The target is a DUF493 domain-containing protein from Bacteroidota.

Target sequence: MEPSQFRDLLNENNAWPSVYMFKFICPSDASTIAEVKGLFQGEISDLVMRDSSNGNYVSITIKTRVHDAGEVITYYEKASHIKGLMAL

Starting nanobody, numbered sequentially: QVQLQESGGGLVQPGGSLRLSCAASGFTGYISTMGWFRQAPGKEREFVAASNLIFGSTNYADSVKGRFTISTDNAKNTVYLQMNSLNSGDTAVYYCAAQEFRVTPGSVLILKLYWGQGTQVTVSS

Predicted complex (target, then binder):
């Protein structure tokens, strides 16, 4: 799936602006977790973390207000460069 | 049912090369990321490399950067790991991983991270 197809899918399923829920699967490493949280620059309205499988990974859920599909894509694109992160 | 099937492991001499493959099937959503992890005896599972299938970005653990190359065939939902200049520190069981997602109103849900059964890579002189 290409970024333009992902944008279309987001627009088909959402109205903007909205509070969007981001989900990540992250190693249980403090520096990687901090890197994920830092993408949002303090714009986090809710954060939930839960261990997955044998505790080697955590699920991170972040809610934040976004103004369009482009903002969602930008968050996930930046996250795609984080080592060890299994994100969108 | 979701399946990840690794292949291409084996015994190789130091300095040699191997190419791992992992085919994904049985997903009901989209696959966003595929990657490789490894586990040596007595050690924790560690990240090796990942490819984002939407943005095309790749990332590597520092220990393999410049020696390993991850690639994908999106038409076949398959990820590859070309491993060059192998040394004894690369001996491990290599696991494929895939991230499934769906787009829902107000979120992109990461539905699950899936693991393969692993393929053994042994580097010995």
């Amino acid at each position: 799936m290409e970024p333009s197809q992902f944008r279309d899918l987001l627009n088909e399923n959402n109205a903007w602006p909205s509070v969007y829920m981001f989900k990540f699967i992250c190693p249980s490493d403090a520096s990687t977790i901090a890197e994920v949280k830092g993408l949002f620059q303090g714009e986090i309205s809710d954060l939930v973390m839960r261990d997955s499988s044998n505790g080697n990974y955590v699920s991170i859920t972040i809610k934040t207000r976004v103004h369009d599909a482009g903002e969602v894509i930008t968050y996930y694109e930046k996250a795609s460069h984080i080592k060890g992160l299994m994100a969108l | 049912q979701v399946q990840l099937q690794e292949s291409g492991g084996g015994l190789v001499q130091p300095g040699g090369s191997l190419r791992l493959s992992c085919a994904a099937s049985g997903f009901t959503g989209y696959i966003s990321t595929m990657g490789w992890f490894r586990q040596a005896p007595g050690k924790e599972r560690e990240f090796v490399a990942a490819s984002n299938l939407i943005f095309g970005s790749t990332n590597y653990a520092d220990s393999v950067k410049g020696r390993f190359t991850i690639s994908t065939d999106n038409a076949k939902n398959t990820v590859y790991l070309q491993m060059n200049s192998l040394n004894s520190g690369d001996t491990a069981v290599y696991y494929c991983a895939a991230q499934e997602f769906r787009v829902t109103p107000g979120s992109v849900l990461i539905l699950k991270l899936y693991w393969g059964q692993g393929t053994q890579v042994t580097v010995s002189s």

Every structure and outcome here is a computer prediction, with nothing measured in the lab.

The first round changes the binder's serine 107 to asparagine. This CDR3 serine rests against the target's Met21 and hydrogen bonds through its backbone to Tyr20. The variant ranks higher and becomes the current lead. Asn107 packs against the target's Tyr20, hydrogen bonds to the Val19 backbone, and uses its own backbone to bond with Asn14 and Met21. The longer amide side chain probably helps fasten the loop along this target strand.

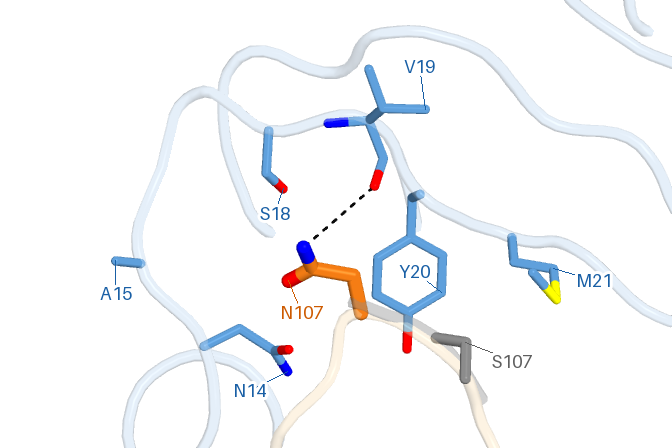
Serine 107 to asparagine, with the old side chain gray, the new one orange, and target residues including Asn14, Val19, Tyr20 and Met21 blue. The close-ups each come from a single predicted structure, whose polar contacts are dashed; the discussion ignores those that don't recur across predictions.

The next round combines leucine 53 to valine, asparagine 107 to serine and leucine 111 to isoleucine. Leu53 in CDR2 only grazes the target's Met1, Asn107 holds the strand, and Leu111 in CDR3 leans on the target's Lys23. This design ranks far worse. All three new residues make only glancing contact. Losing the asparagine's hydrogen bonds is a plausible cause, though this round cannot separate the substitutions.

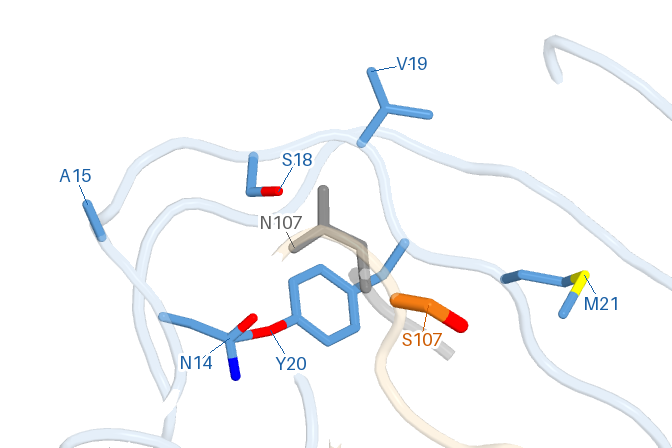
Asparagine 107 to serine, beside the target's Asn14 and Ser18 through Met21.

Round three changes leucine 53 to phenylalanine, at the position that skims the target's Met1. The substitution is predicted to be neutral and is not kept. The ring makes no more contact than leucine did, which suggests that extra bulk here has little to work with.

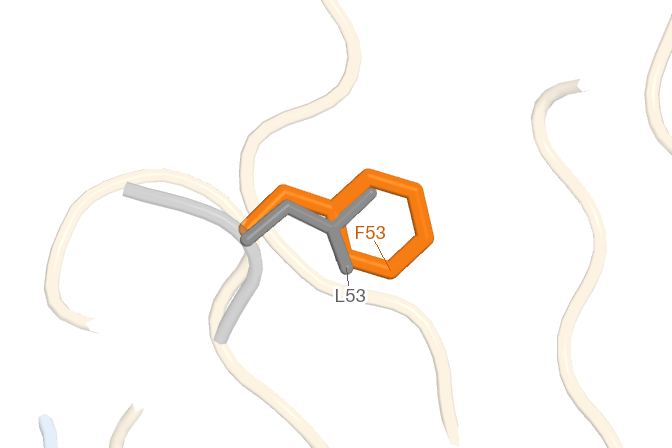
Leucine 53 to phenylalanine, with no target residue near enough to draw.

Threonine 33 to methionine, isoleucine 54 to arginine and proline 105 to tyrosine come together. Thr33 in CDR1 touches the target's Met86 and bonds to the Ala87 backbone. Ile54 in CDR2 meets the target's Met1, Pro3 and Leu88, and Pro105 in CDR3 meets its Asn13. The result ranks far lower. The binder cannot be placed reliably, so there are no contacts to explain why.

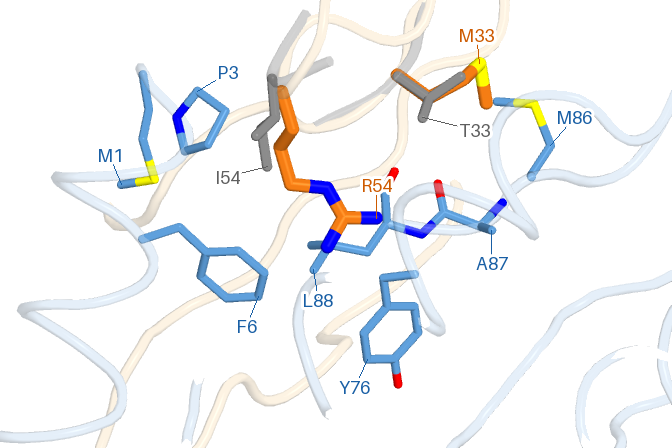
Isoleucine 54 to arginine and threonine 33 to methionine, overlaid on the earlier pose near the target's Pro3, Met86 and Leu88.

Round five changes isoleucine 54 to leucine, threonine 104 to methionine and valine 108 to asparagine. Ile54 sits against the target's Met1, Pro3 and Leu88. In CDR3, Thr104 brushes the target's Asn13 and Asn14, while Val108 lies on its Met21 and Lys23. The combination is expected to be a stronger binder, and all three substitutions enter the current lead.

Leu54 now covers the target's Met1, Glu2, Pro3 and Phe6, while Met104 stays peripheral. Asn108 keeps the contact with the target's Met21, hydrogen bonds to Lys23 and bonds through its backbone to Tyr20. Next door, Asn107 gains a bond to the target's Ser18. Better packing in CDR2 and added polar contacts in CDR3 could both contribute, but no substitution can be credited alone.

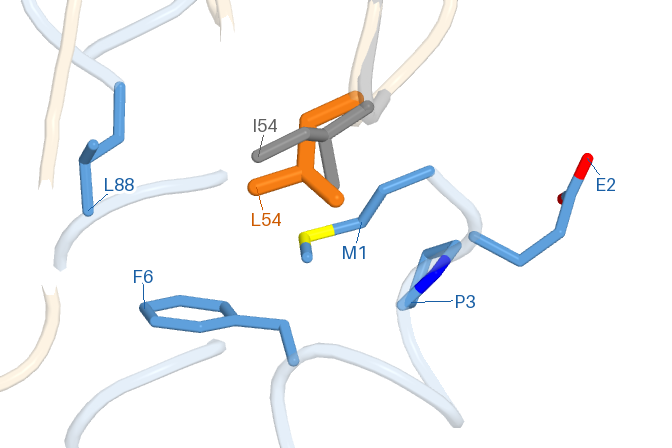
Isoleucine 54 to leucine, among the target's Met1, Glu2, Pro3, Phe6 and Leu88.

Next come asparagine 107 to serine, asparagine 108 to valine and leucine 109 to histidine. The asparagines bond along the target strand, while Leu109 nestles against the target's Phe6, Tyr76 and Leu88 and bonds through its backbone to Lys23. The set is predicted to be strongly deleterious. His109 finds no lasting contact, Val108 shifts onto the hydrophobic patch that leucine occupied, and Ser107 retains only the target's Tyr20 and Met21. The loop appears to slip out of register.

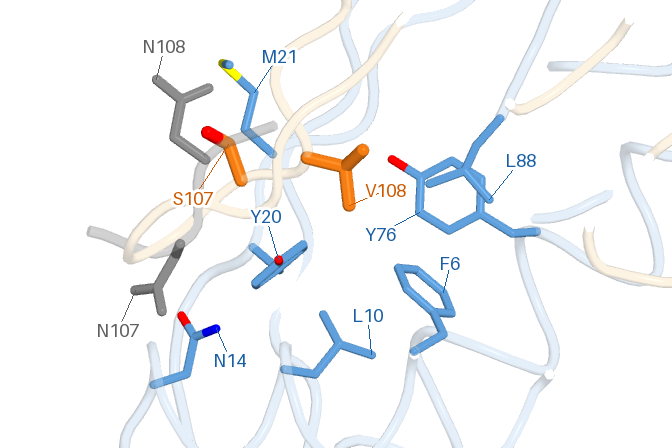
Asparagine 107 to serine and asparagine 108 to valine, near the target's Phe6, Tyr20, Met21 and Tyr76.

Round seven takes leucine 111 to phenylalanine. In the current lead, this leucine lies across the target's Lys23, Phe24 and Ile25. The variant ranks lower. Phe111 still touches Lys23 but turns to the target's Tyr76 and Leu88, and the binder's Ser32 loses its bond to the target's Ala87. Both side chains are hydrophobic, so shape is the likelier problem.

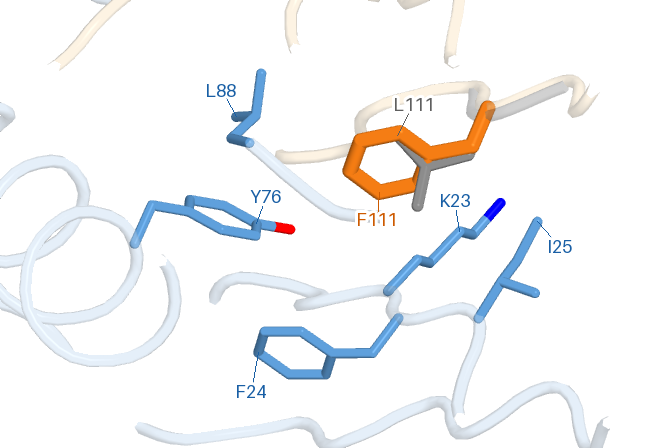
Leucine 111 to phenylalanine, with the target's Lys23, Phe24, Ile25, Tyr76 and Leu88.

Further along CDR3, leucine 113 to arginine replaces a side chain that contacts the target's Ile25 and Met86. This is predicted to destabilize the complex substantially. Arg113 hardly reaches the target's Met86 and Leu88, and the binder's Ser32 and Asn52 lose their bonds to the target backbone. A charged group is probably a poor match for this greasy surface.

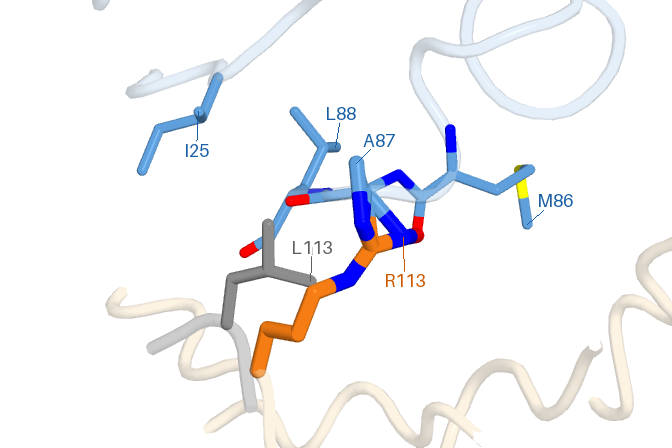
Leucine 113 to arginine, beside the target's Ile25, Met86, Ala87 and Leu88.

In CDR1, tyrosine 30 to arginine swaps out a ring that rests on the target's Met1 and Leu9. The design ranks much worse. Arg30 keeps Met1 but loses Leu9, and the binder's Ser32 again lets go of the target's Ala87. A flexible, charged chain seems unable to replace the ring's broad packing surface.

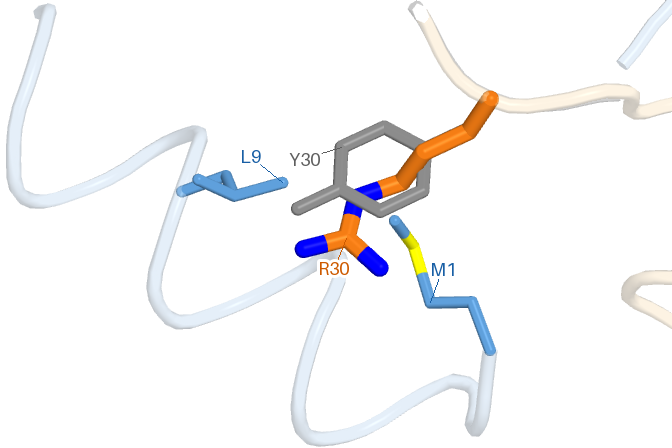
Tyrosine 30 to arginine, next to the target's Met1 and Leu9.

Round ten changes serine 32 to tyrosine. The serine hydrogen bonds to the backbone of the target's Ala87 and touches Leu88. A much weaker binder is expected. Tyr32 instead packs against the target's Tyr76 and bonds to its backbone, while the binder's Thr33 and Asn52 lose contacts with the target's C-terminal tail. The large ring likely disrupts a close fit that serine allows.

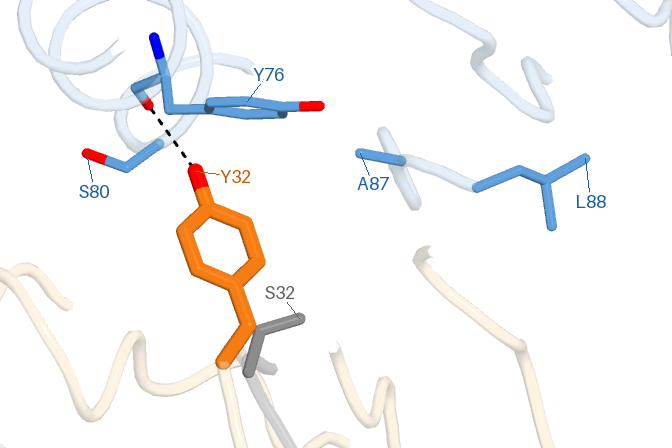
Serine 32 to tyrosine, with the target's Tyr76, Ser80, Ala87 and Leu88.

Asparagine 107 to leucine alters a residue that engages the target's Asn14 and the strand from Ser18 to Met21. It ranks far below the current lead. Leu107 merely brushes Asn14, and neighboring Asn108 loses its bond to the target's Lys23. Leucine is close to asparagine in size, which points to hydrogen bonding as the missing ingredient.

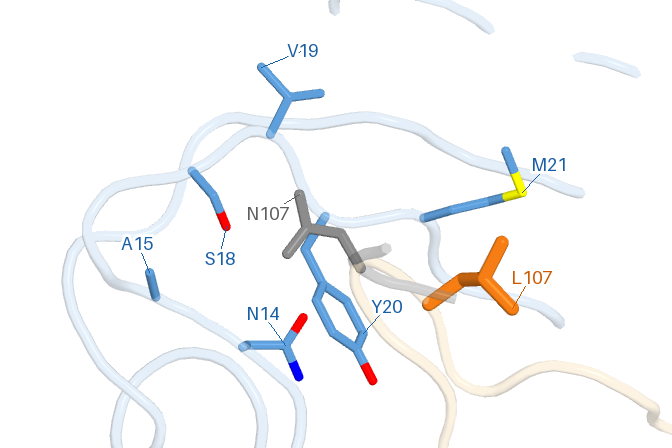
Asparagine 107 to leucine, alongside the target's Asn14 and Ser18 through Met21.

Round twelve makes asparagine 107 to serine on its own, removing the amide that bonds to the target's Ser18 and Val19. The substitution is predicted to be highly deleterious. No dependable pose emerges, so contacts offer no explanation. Taken with the first round, though, it suggests that polarity is insufficient without asparagine's reach and geometry.

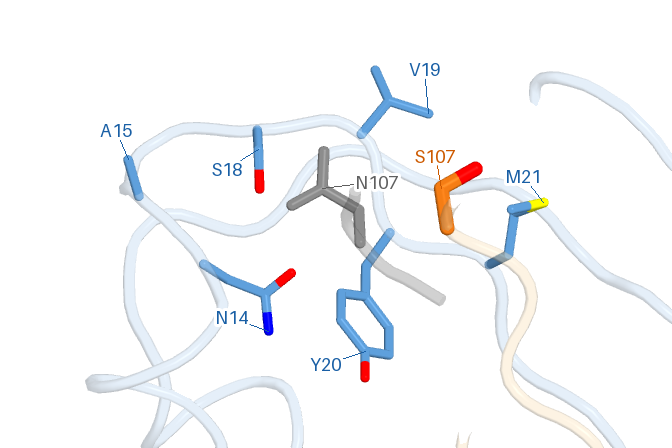
Asparagine 107 to serine, overlaid on the earlier pose by the target's Asn14 and Ser18 through Met21.

Leucine 109 to proline follows, at the position facing the target's Phe6, Tyr76 and Leu88. The variant ranks worse. Pro109 preserves the backbone bond to the target's Lys23 but moves onto Tyr20, Met21 and Lys23, and the binder's Asn108 loses its bond to Tyr20. Proline's short, rigid ring probably both misses the hydrophobic patch and bends the loop.

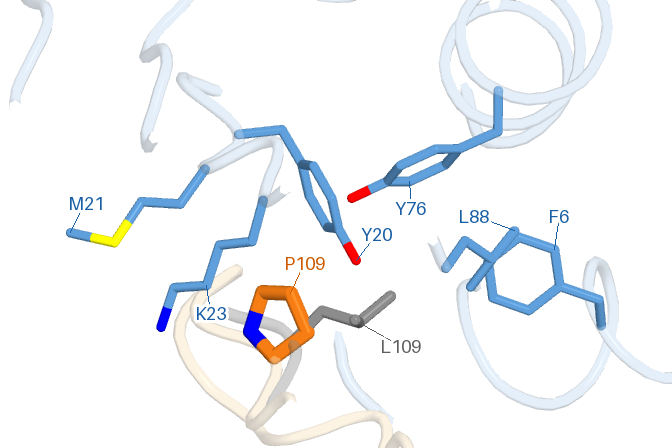
Leucine 109 to proline, among the target's Phe6, Tyr20, Met21, Lys23, Tyr76 and Leu88.

Round fourteen changes tyrosine 30 to asparagine, again at the ring lying on the target's Met1 and Leu9. This design is expected to be a far weaker binder. Like arginine, Asn30 touches only Met1. Since a neutral replacement also fares badly, lost aromatic packing is a better shared explanation than charge.

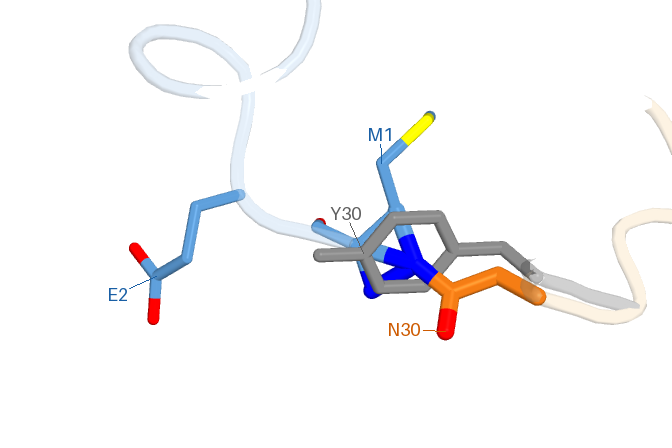
Tyrosine 30 to asparagine, with the old binder overlaid on the new pose near the target's Met1 and Glu2.

In CDR2, phenylalanine 55 to threonine replaces a ring that contacts the target's Pro3 and Leu88, plus Ile73, Tyr76, Glu77 and Ser80 along a helix. The design ranks much lower. Its placement is too uncertain to read contacts from, but a small threonine presumably cannot span the same surface.

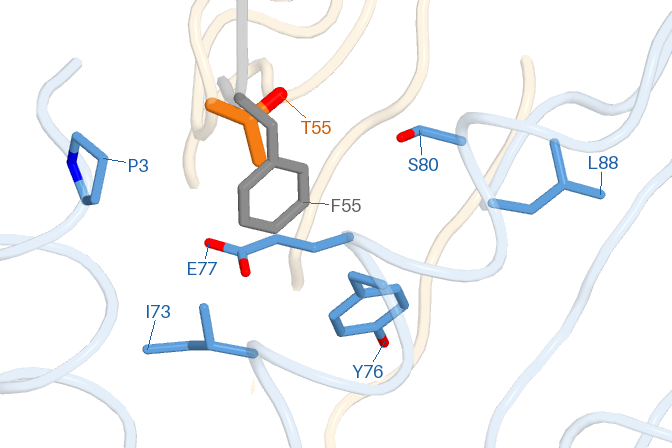
Phenylalanine 55 to threonine, with the target's Pro3, Ile73, Tyr76, Glu77, Ser80 and Leu88.

Another round joins tyrosine 30 to methionine, leucine 54 to lysine and serine 57 to tyrosine. Tyr30 and Leu54 cover the target's N-terminal region, and Ser57 in CDR2 hydrogen bonds to its Ser80. Together they are predicted to destabilize the complex greatly, and no trustworthy pose results. Removing Tyr30 was costly before, but the other substitutions may share the blame.

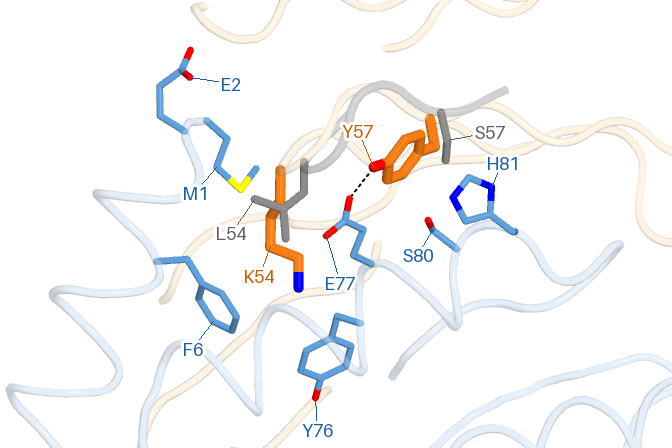
Leucine 54 to lysine and serine 57 to tyrosine, near the target's Met1, Phe6, Ser80 and His81.

Round seventeen changes asparagine 52 to phenylalanine, phenylalanine 55 to valine and serine 57 to asparagine. All three CDR2 residues contact the target's Ser80, with Asn52 also bonding to its Leu88 backbone and Phe55 spanning the helix. The variant ranks far worse. Phe52 touches the target's Ser80, Leu85 and Met86 but lacks the bond to Leu88. Val55 reaches only the target's Tyr76 and Glu77, while Asn57 still bonds to Ser80. Thinner helix packing and a looser hold on the tail may both matter.

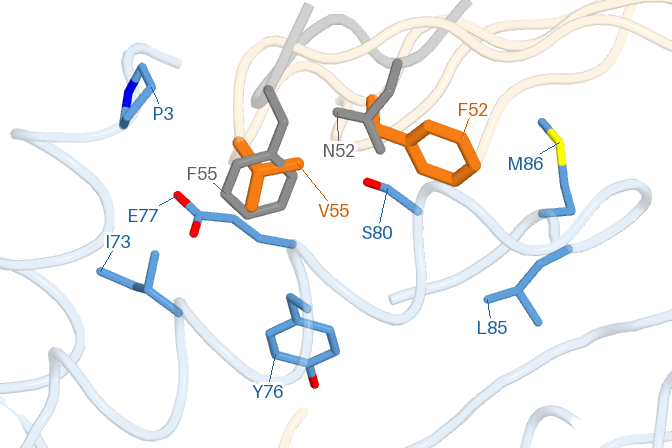
Phenylalanine 55 to valine and asparagine 52 to phenylalanine, beside the target's Tyr76, Glu77, Ser80 and Met86.

The best design overall is the one from round five, carrying isoleucine 54 to leucine, threonine 104 to methionine, serine 107 to asparagine and valine 108 to asparagine. It ranks far higher than the start, and its interface is predicted with moderate confidence.

Final sequence: QVQLQESGGGLVQPGGSLRLSCAASGFTGYISTMGWFRQAPGKEREFVAASNLLFGSTNYADSVKGRFTISTDNAKNTVYLQMNSLNSGDTAVYYCAAQEFRVMPGNNLILKLYWGQGTQVTVSS

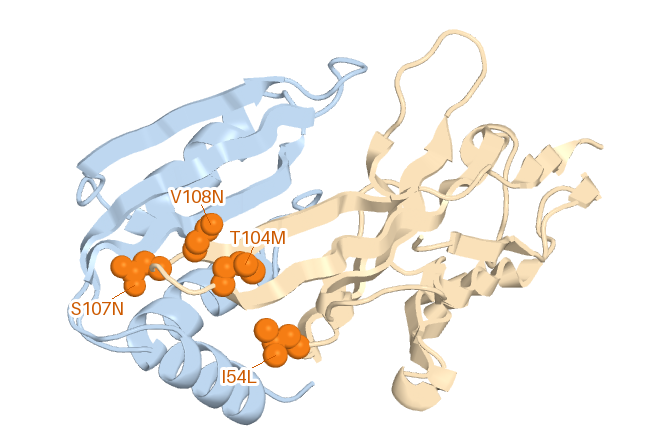
The final complex, with the target pale blue, the binder pale orange and side chains that differ from the start as orange spheres.

Against this target, the predictions favor a CDR3 that hydrogen bonds along the target's Ser18 to Lys23 stretch. Asparagine at binder position 107 has the clearest support, outranking both serine and leucine. The binder's Asn108 and Leu54 fit their surroundings well, although their predicted benefit was seen only jointly, together with Met104.

Around that polar anchor, the predictions favor hydrophobic side chains of matching shape. These are the binder's Tyr30 on the target's Met1 and Leu9, Phe55 on the target helix around Tyr76, and leucines 109, 111 and 113 across the target's Phe6, Ile25, Met86 and Leu88. Small polar residues at binder positions 32, 33 and 52 bond to the backbone of the target's tail in the modelled complex. What the predictions disfavor in the binder is removing the rings at 30 or 55, adding bulky rings at 32 or 111, proline at 109, and a charged arginine at 113.